The target is an acyltransferase from Deinococcus, or possibly one domain of it. The site is a patch of loops and short stretches of strand that mixes small hydrophobic side chains with polar and charged ones. The binder is a nanobody, numbered sequentially along its chain. Every structure and binding outcome here comes from prediction, and none has been measured.

Target sequence: MSRVKFLAAQRLIAQLPATRMFEQKRQLLRWAGVQVGGGTRIHSGAHFDTAHVVLGEDIWIGGGVFIGGNPGAPVVIEDNVDIAPRVMIITGSHEVGGATRRAGPGFSKGVTIGRGSWLGAGSLVMPGVTLGPGSIVAAGSVVTKDVPPNSLVAGVPARLVRALEE

Starting nanobody: QVQLVETGGGLVQAGGSLRLSCATSGFTFDYYRMGWYRQAPGKERELVASIYWNGFIEYADSVKGRFTISRDNAKNTISLEMNSLKPDDTAVYYCNIRDLTKLGKENWGQGTQVTVSS

In the starting model, CDR1 reaches the target's P74 and E78, CDR2 spreads over its T112, R115, T130 and P133, and CDR3 lies against its Q35. Each mutant is built on the current lead and compared with it, beginning with this design.

Following F56M+I57T, both in CDR2, the complex is predicted to be more stable. The binder's F56 lies across the target's T130, G132 and V147 to P149, whereas M56 settles against T130 and D146. Position 57 only brushes the target's P149, before and after. Elsewhere, the binder's N54 gains a hydrogen bond to the target's D146 and its Y31 meets the target's G110, while its W53 and K64 lose some packing. Flexible methionine may let the loop seat better, though neither change is tested alone. This mutant becomes the current lead.

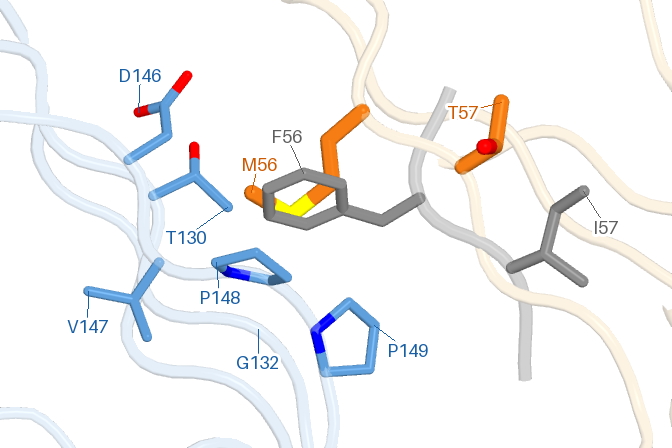
F56M+I57T near the target's T130, D146 and P149, with old side chains gray, new ones orange and target residues blue. Each close-up shows one of several predicted models, with close polar atoms joined by dashes; the description keeps to bonds found in a majority of the models.

For the Y31I+T101W mutant, predicted affinity declines sharply. In the lead, Y31 of CDR1 packs against the target's P74 and G110 and hydrogen-bonds to the backbone of G72 and G110, while T101 of CDR3 bonds through its own backbone to the target's Q35. The mutant finds no reliable placement. Either the lost hydroxyl or the bulky tryptophan could be responsible.

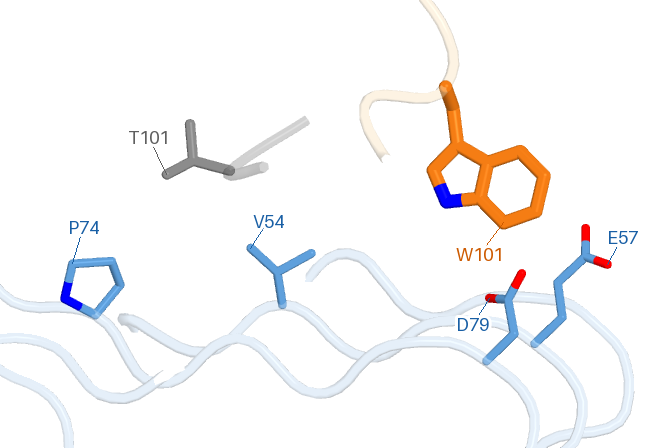
T101W overlaid on the earlier pose, near the target's V54, E57 and P74.

If Y31W+K102R is engineered into the lead, the target is expected to find it a far looser partner. Tryptophan keeps position 31 aromatic but is larger and lacks tyrosine's hydroxyl. Arginine preserves the charge of CDR3's K102, which only grazes the target's Q35. No convincing complex emerges, and the two effects cannot be separated.

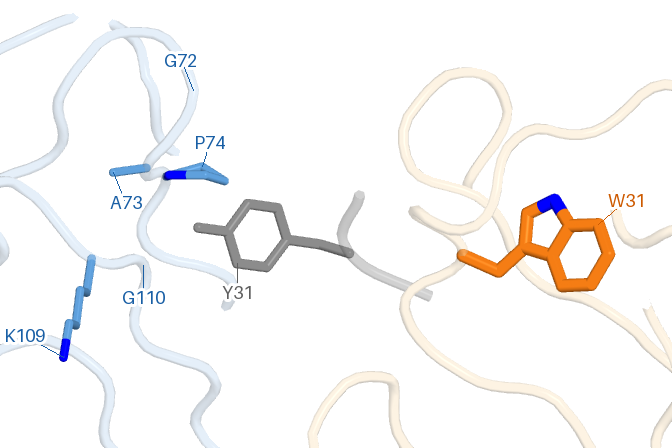
Y31W overlaid on the earlier pose, near the target's G72, P74 and G110.

Following W53F, the modelled complex is much less stable, and its arrangement becomes uncertain. This CDR2 tryptophan makes only light contact with the target's T112 and T130, which hardly explains so large a loss. Perhaps its broad ring supports the shape of the loop in a way phenylalanine cannot.

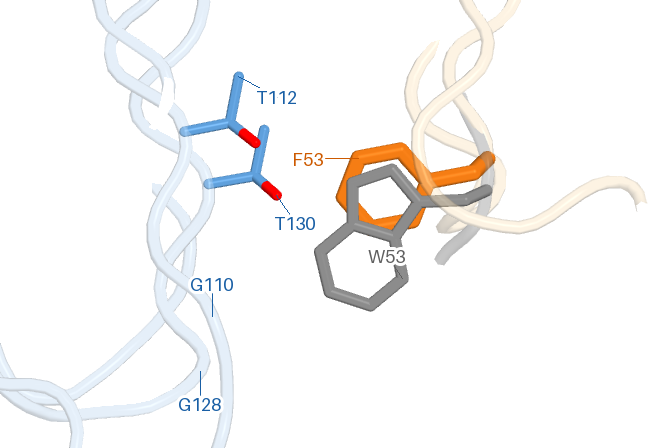
W53F beside the target's T112 and T130.

For the M56R mutant, computed affinity falls steeply. The binder's methionine rests on the target's T130 and D146, and arginine might seem a natural partner for that aspartate. Yet no dependable binding mode appears, suggesting that this spot favors nonpolar packing over an added charge.

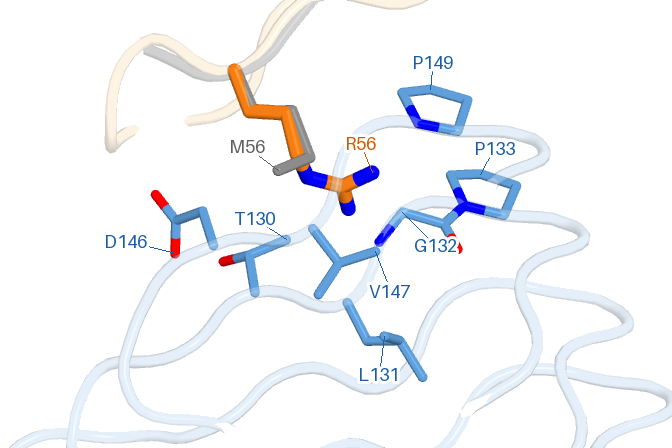
M56R overlaid on the earlier pose, near the target's T130, D146 and P149.

With M56N built in, the target is predicted to find the nanobody a much looser partner. Asparagine is neutral, but it is shorter and more polar than methionine, and the binder again has no clear position. Charge is therefore probably not the whole problem: covering the target's T130 seems to call for a hydrophobic side chain.

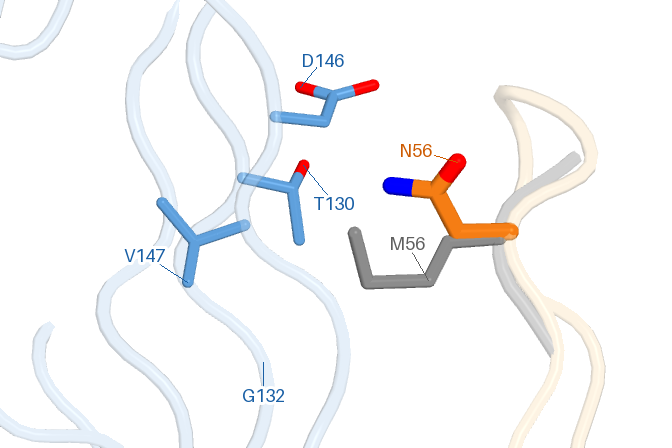
M56N overlaid on the earlier pose, near the target's T130 and D146.

Following N54H+T101S, the complex is predicted to be far less stable, with no trustworthy structure. The binder's N54, in CDR2, hydrogen-bonds to the target's T130 and D146, and a histidine ring may not reproduce that geometry. Serine could in principle keep T101's backbone bond to the target's Q35, but losing a methyl group might loosen CDR3.

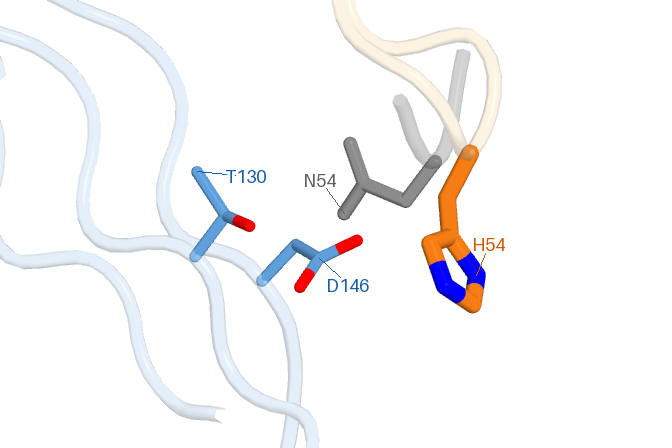
N54H overlaid on the earlier pose, beside the target's T130 and D146.

For the R33K mutant, predicted affinity improves. Arginine and lysine at this CDR1 position both form a salt bridge with the target's E78, so the contacts do not account for the gain. The slimmer lysine may simply fit more easily. R33K joins F56M+I57T in the current lead.

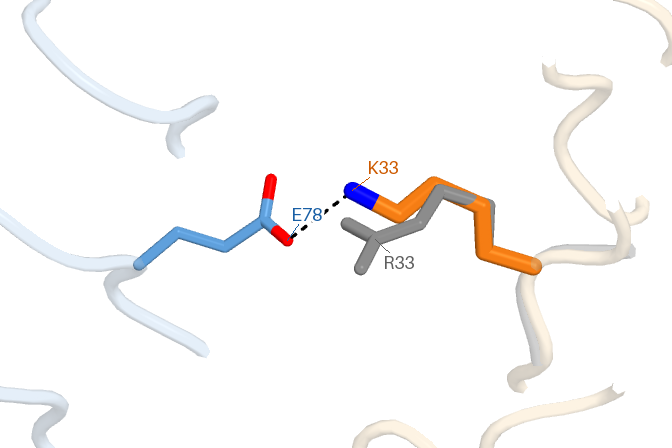
R33K beside the target's E78.

If N54L+L103I is introduced, the target should, by prediction, find the binder a far looser partner. Leucine at 54 cannot make asparagine's side-chain hydrogen bonds to the target's T130 and D146. In CDR3, L103 nestles against the target's Q35, V36, V54 and L55 and bonds to Q35 through its backbone; isoleucine branches closer to the backbone and may fit differently. The model settles on no firm pose.

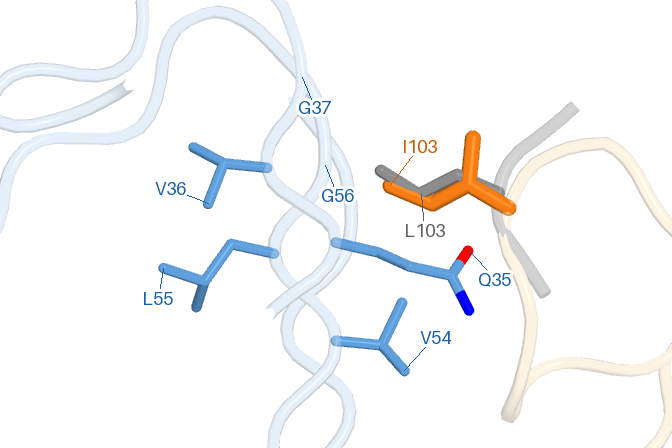
L103I near the target's Q35, V36, V54 and L55.

Following Y31R+L103E, the computed complex is much less stable and cannot be placed reliably. Both changes put a charge where the lead packs an uncharged side chain, arginine by the target's P74 and glutamate by its V36, V54 and L55. Burying a charge without a partner costs favorable contact with water, which could matter at either spot.

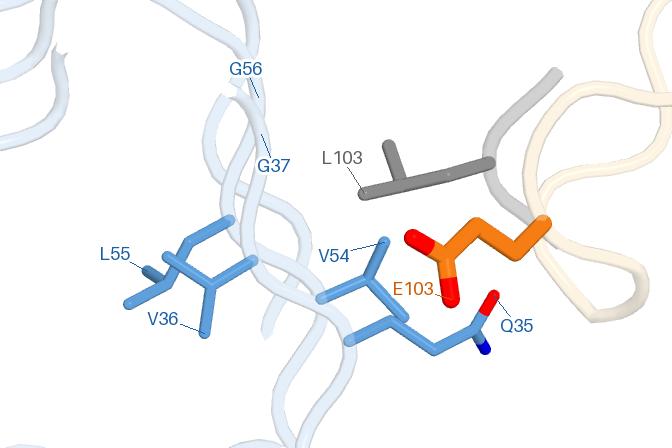
L103E overlaid on the earlier pose, near the target's Q35, V36, V54 and L55.

For the N54L+T101I mutant, modelled affinity drops heavily, leaving no well-defined complex. The binder again gives up its N54 hydrogen bonds to the target's T130 and D146, while isoleucine makes position 101, by the target's Q35, larger and nonpolar. A second loss involving N54L casts suspicion on it without isolating it.

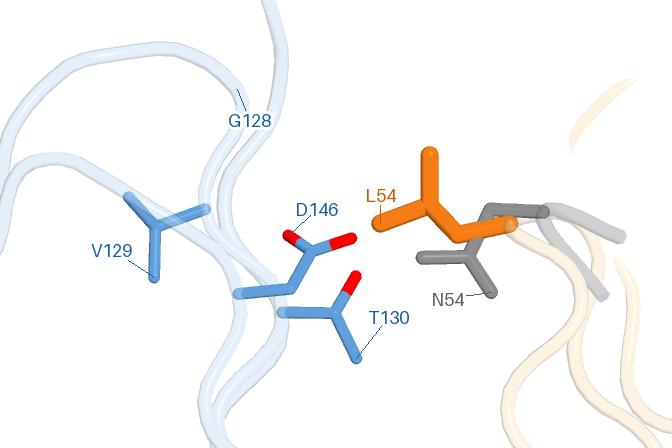
N54L overlaid on the earlier pose, near the target's T130 and D146.

With Y31M+L103F in place, the target is expected to find the nanobody a much looser partner. Here the binder docks in a shifted position. Its M31 keeps contact with the target's P74 but loses tyrosine's hydrogen bonds and the packing against G110. Its F103 retains the backbone bond to the target's Q35 but trades V36, V54 and L55 for G37 and E57. The ring may be too large for leucine's hydrophobic seat.

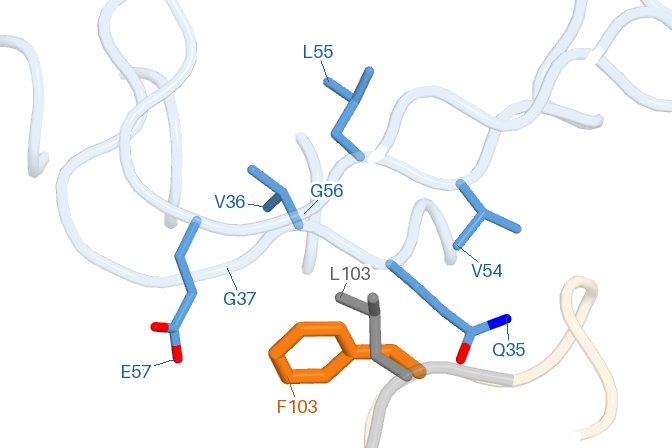
L103F among the target's Q35, G37, V54, L55 and E57.

Following Y31S+M56H, the predicted complex is far less stable, and no credible arrangement is found. Serine is probably too short to reach the target's P74 as tyrosine does. Histidine replaces a methionine that, in this lead, lies on the target's T130, D146 and P149. The result fits the earlier losses with polar residues at 56, although Y31S may contribute.

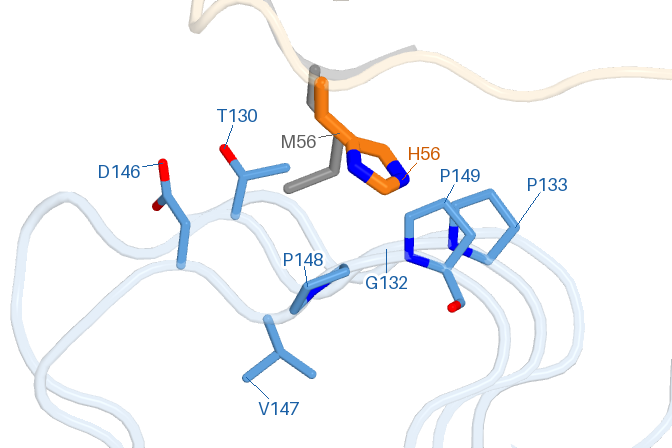
M56H overlaid on the earlier pose, near the target's T130, D146 and P149.

For the Y52F+N54D mutant, predicted affinity declines greatly, and the binding mode is unresolved. In CDR2, Y52 packs against the target's P133 and hydrogen-bonds to its E78 through a hydroxyl that phenylalanine lacks. Aspartate at 54 would bring a negative charge up to the target's D146. Both changes preserve shape, so altered polar chemistry is the likely cause.

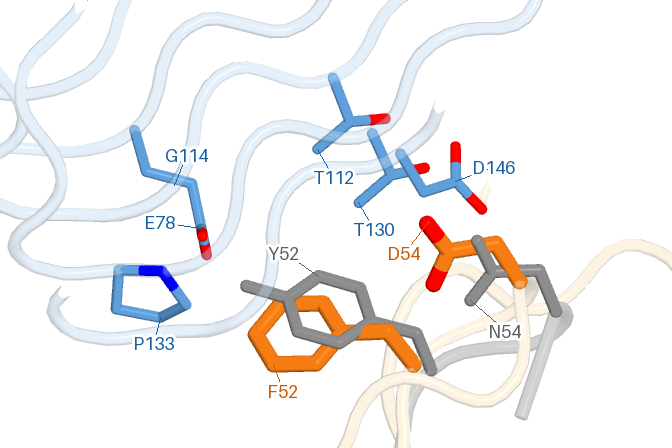
Y52F+N54D overlaid on the earlier pose, near the target's E78, T130, P133 and D146.

If F29S+Y31L is engineered into the lead, the target is predicted to find it a tighter partner. Neither residue at CDR1 position 29 makes lasting contact with the target. L31 gives up tyrosine's hydrogen bonds and only skims the target's P74, V76 and T112, and the binder's L100 loses its packing against V76. The contacts do not explain the gain; the pair may favor a better CDR1 shape. Tyrosine at 31 is evidently dispensable, at least alongside S29, so the earlier losses cannot simply be blamed on removing it. Both changes are kept.

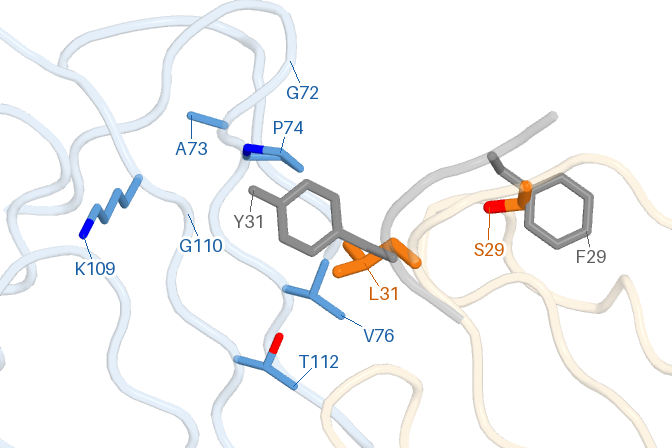
F29S+Y31L near the target's P74, V76, G110 and T112.

The best design overall is thus F29S+Y31L+R33K+F56M+I57T. It is predicted to bind far better than the starting nanobody, and its interface is modelled with confidence.

Final nanobody: QVQLVETGGGLVQAGGSLRLSCATSGFTSDLYKMGWYRQAPGKERELVASIYWNGMTEYADSVKGRFTISRDNAKNTISLEMNSLKPDDTAVYYCNIRDLTKLGKENWGQGTQVTVSS

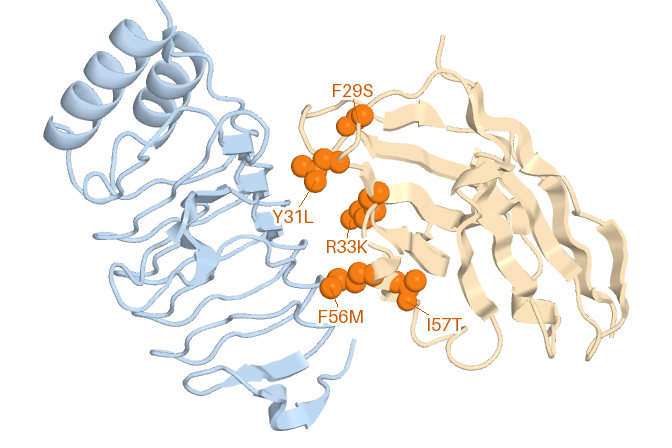
The final complex, with the target pale blue, the binder pale orange and side chains that differ from the start as orange spheres.

The predictions favor a binder that meets the target's E78 with a positive charge at 33, lysine rather than arginine, and with a tyrosine hydroxyl at 52. The binder's E58, never varied, pairs with the target's R115. The rest of CDR2 does best with tryptophan at 53 against the target's T112, a neutral hydrogen-bonding asparagine at 54 by its T130, and a hydrophobic side chain, here methionine, at 56 over its T130, D146 and P149. In CDR3, the favored designs keep the backbone bonds from T101 and L103 to the target's Q35, with the leucine seated on the target's V36, V54 and L55. Position 31 can be leucine when paired with serine at 29.

The clearest things the predictions advise against are shrinking the binder's W53 to phenylalanine and putting arginine or asparagine at 56. Replacing its Y52, N54, T101 or L103 also looks risky, though that evidence comes only from paired changes.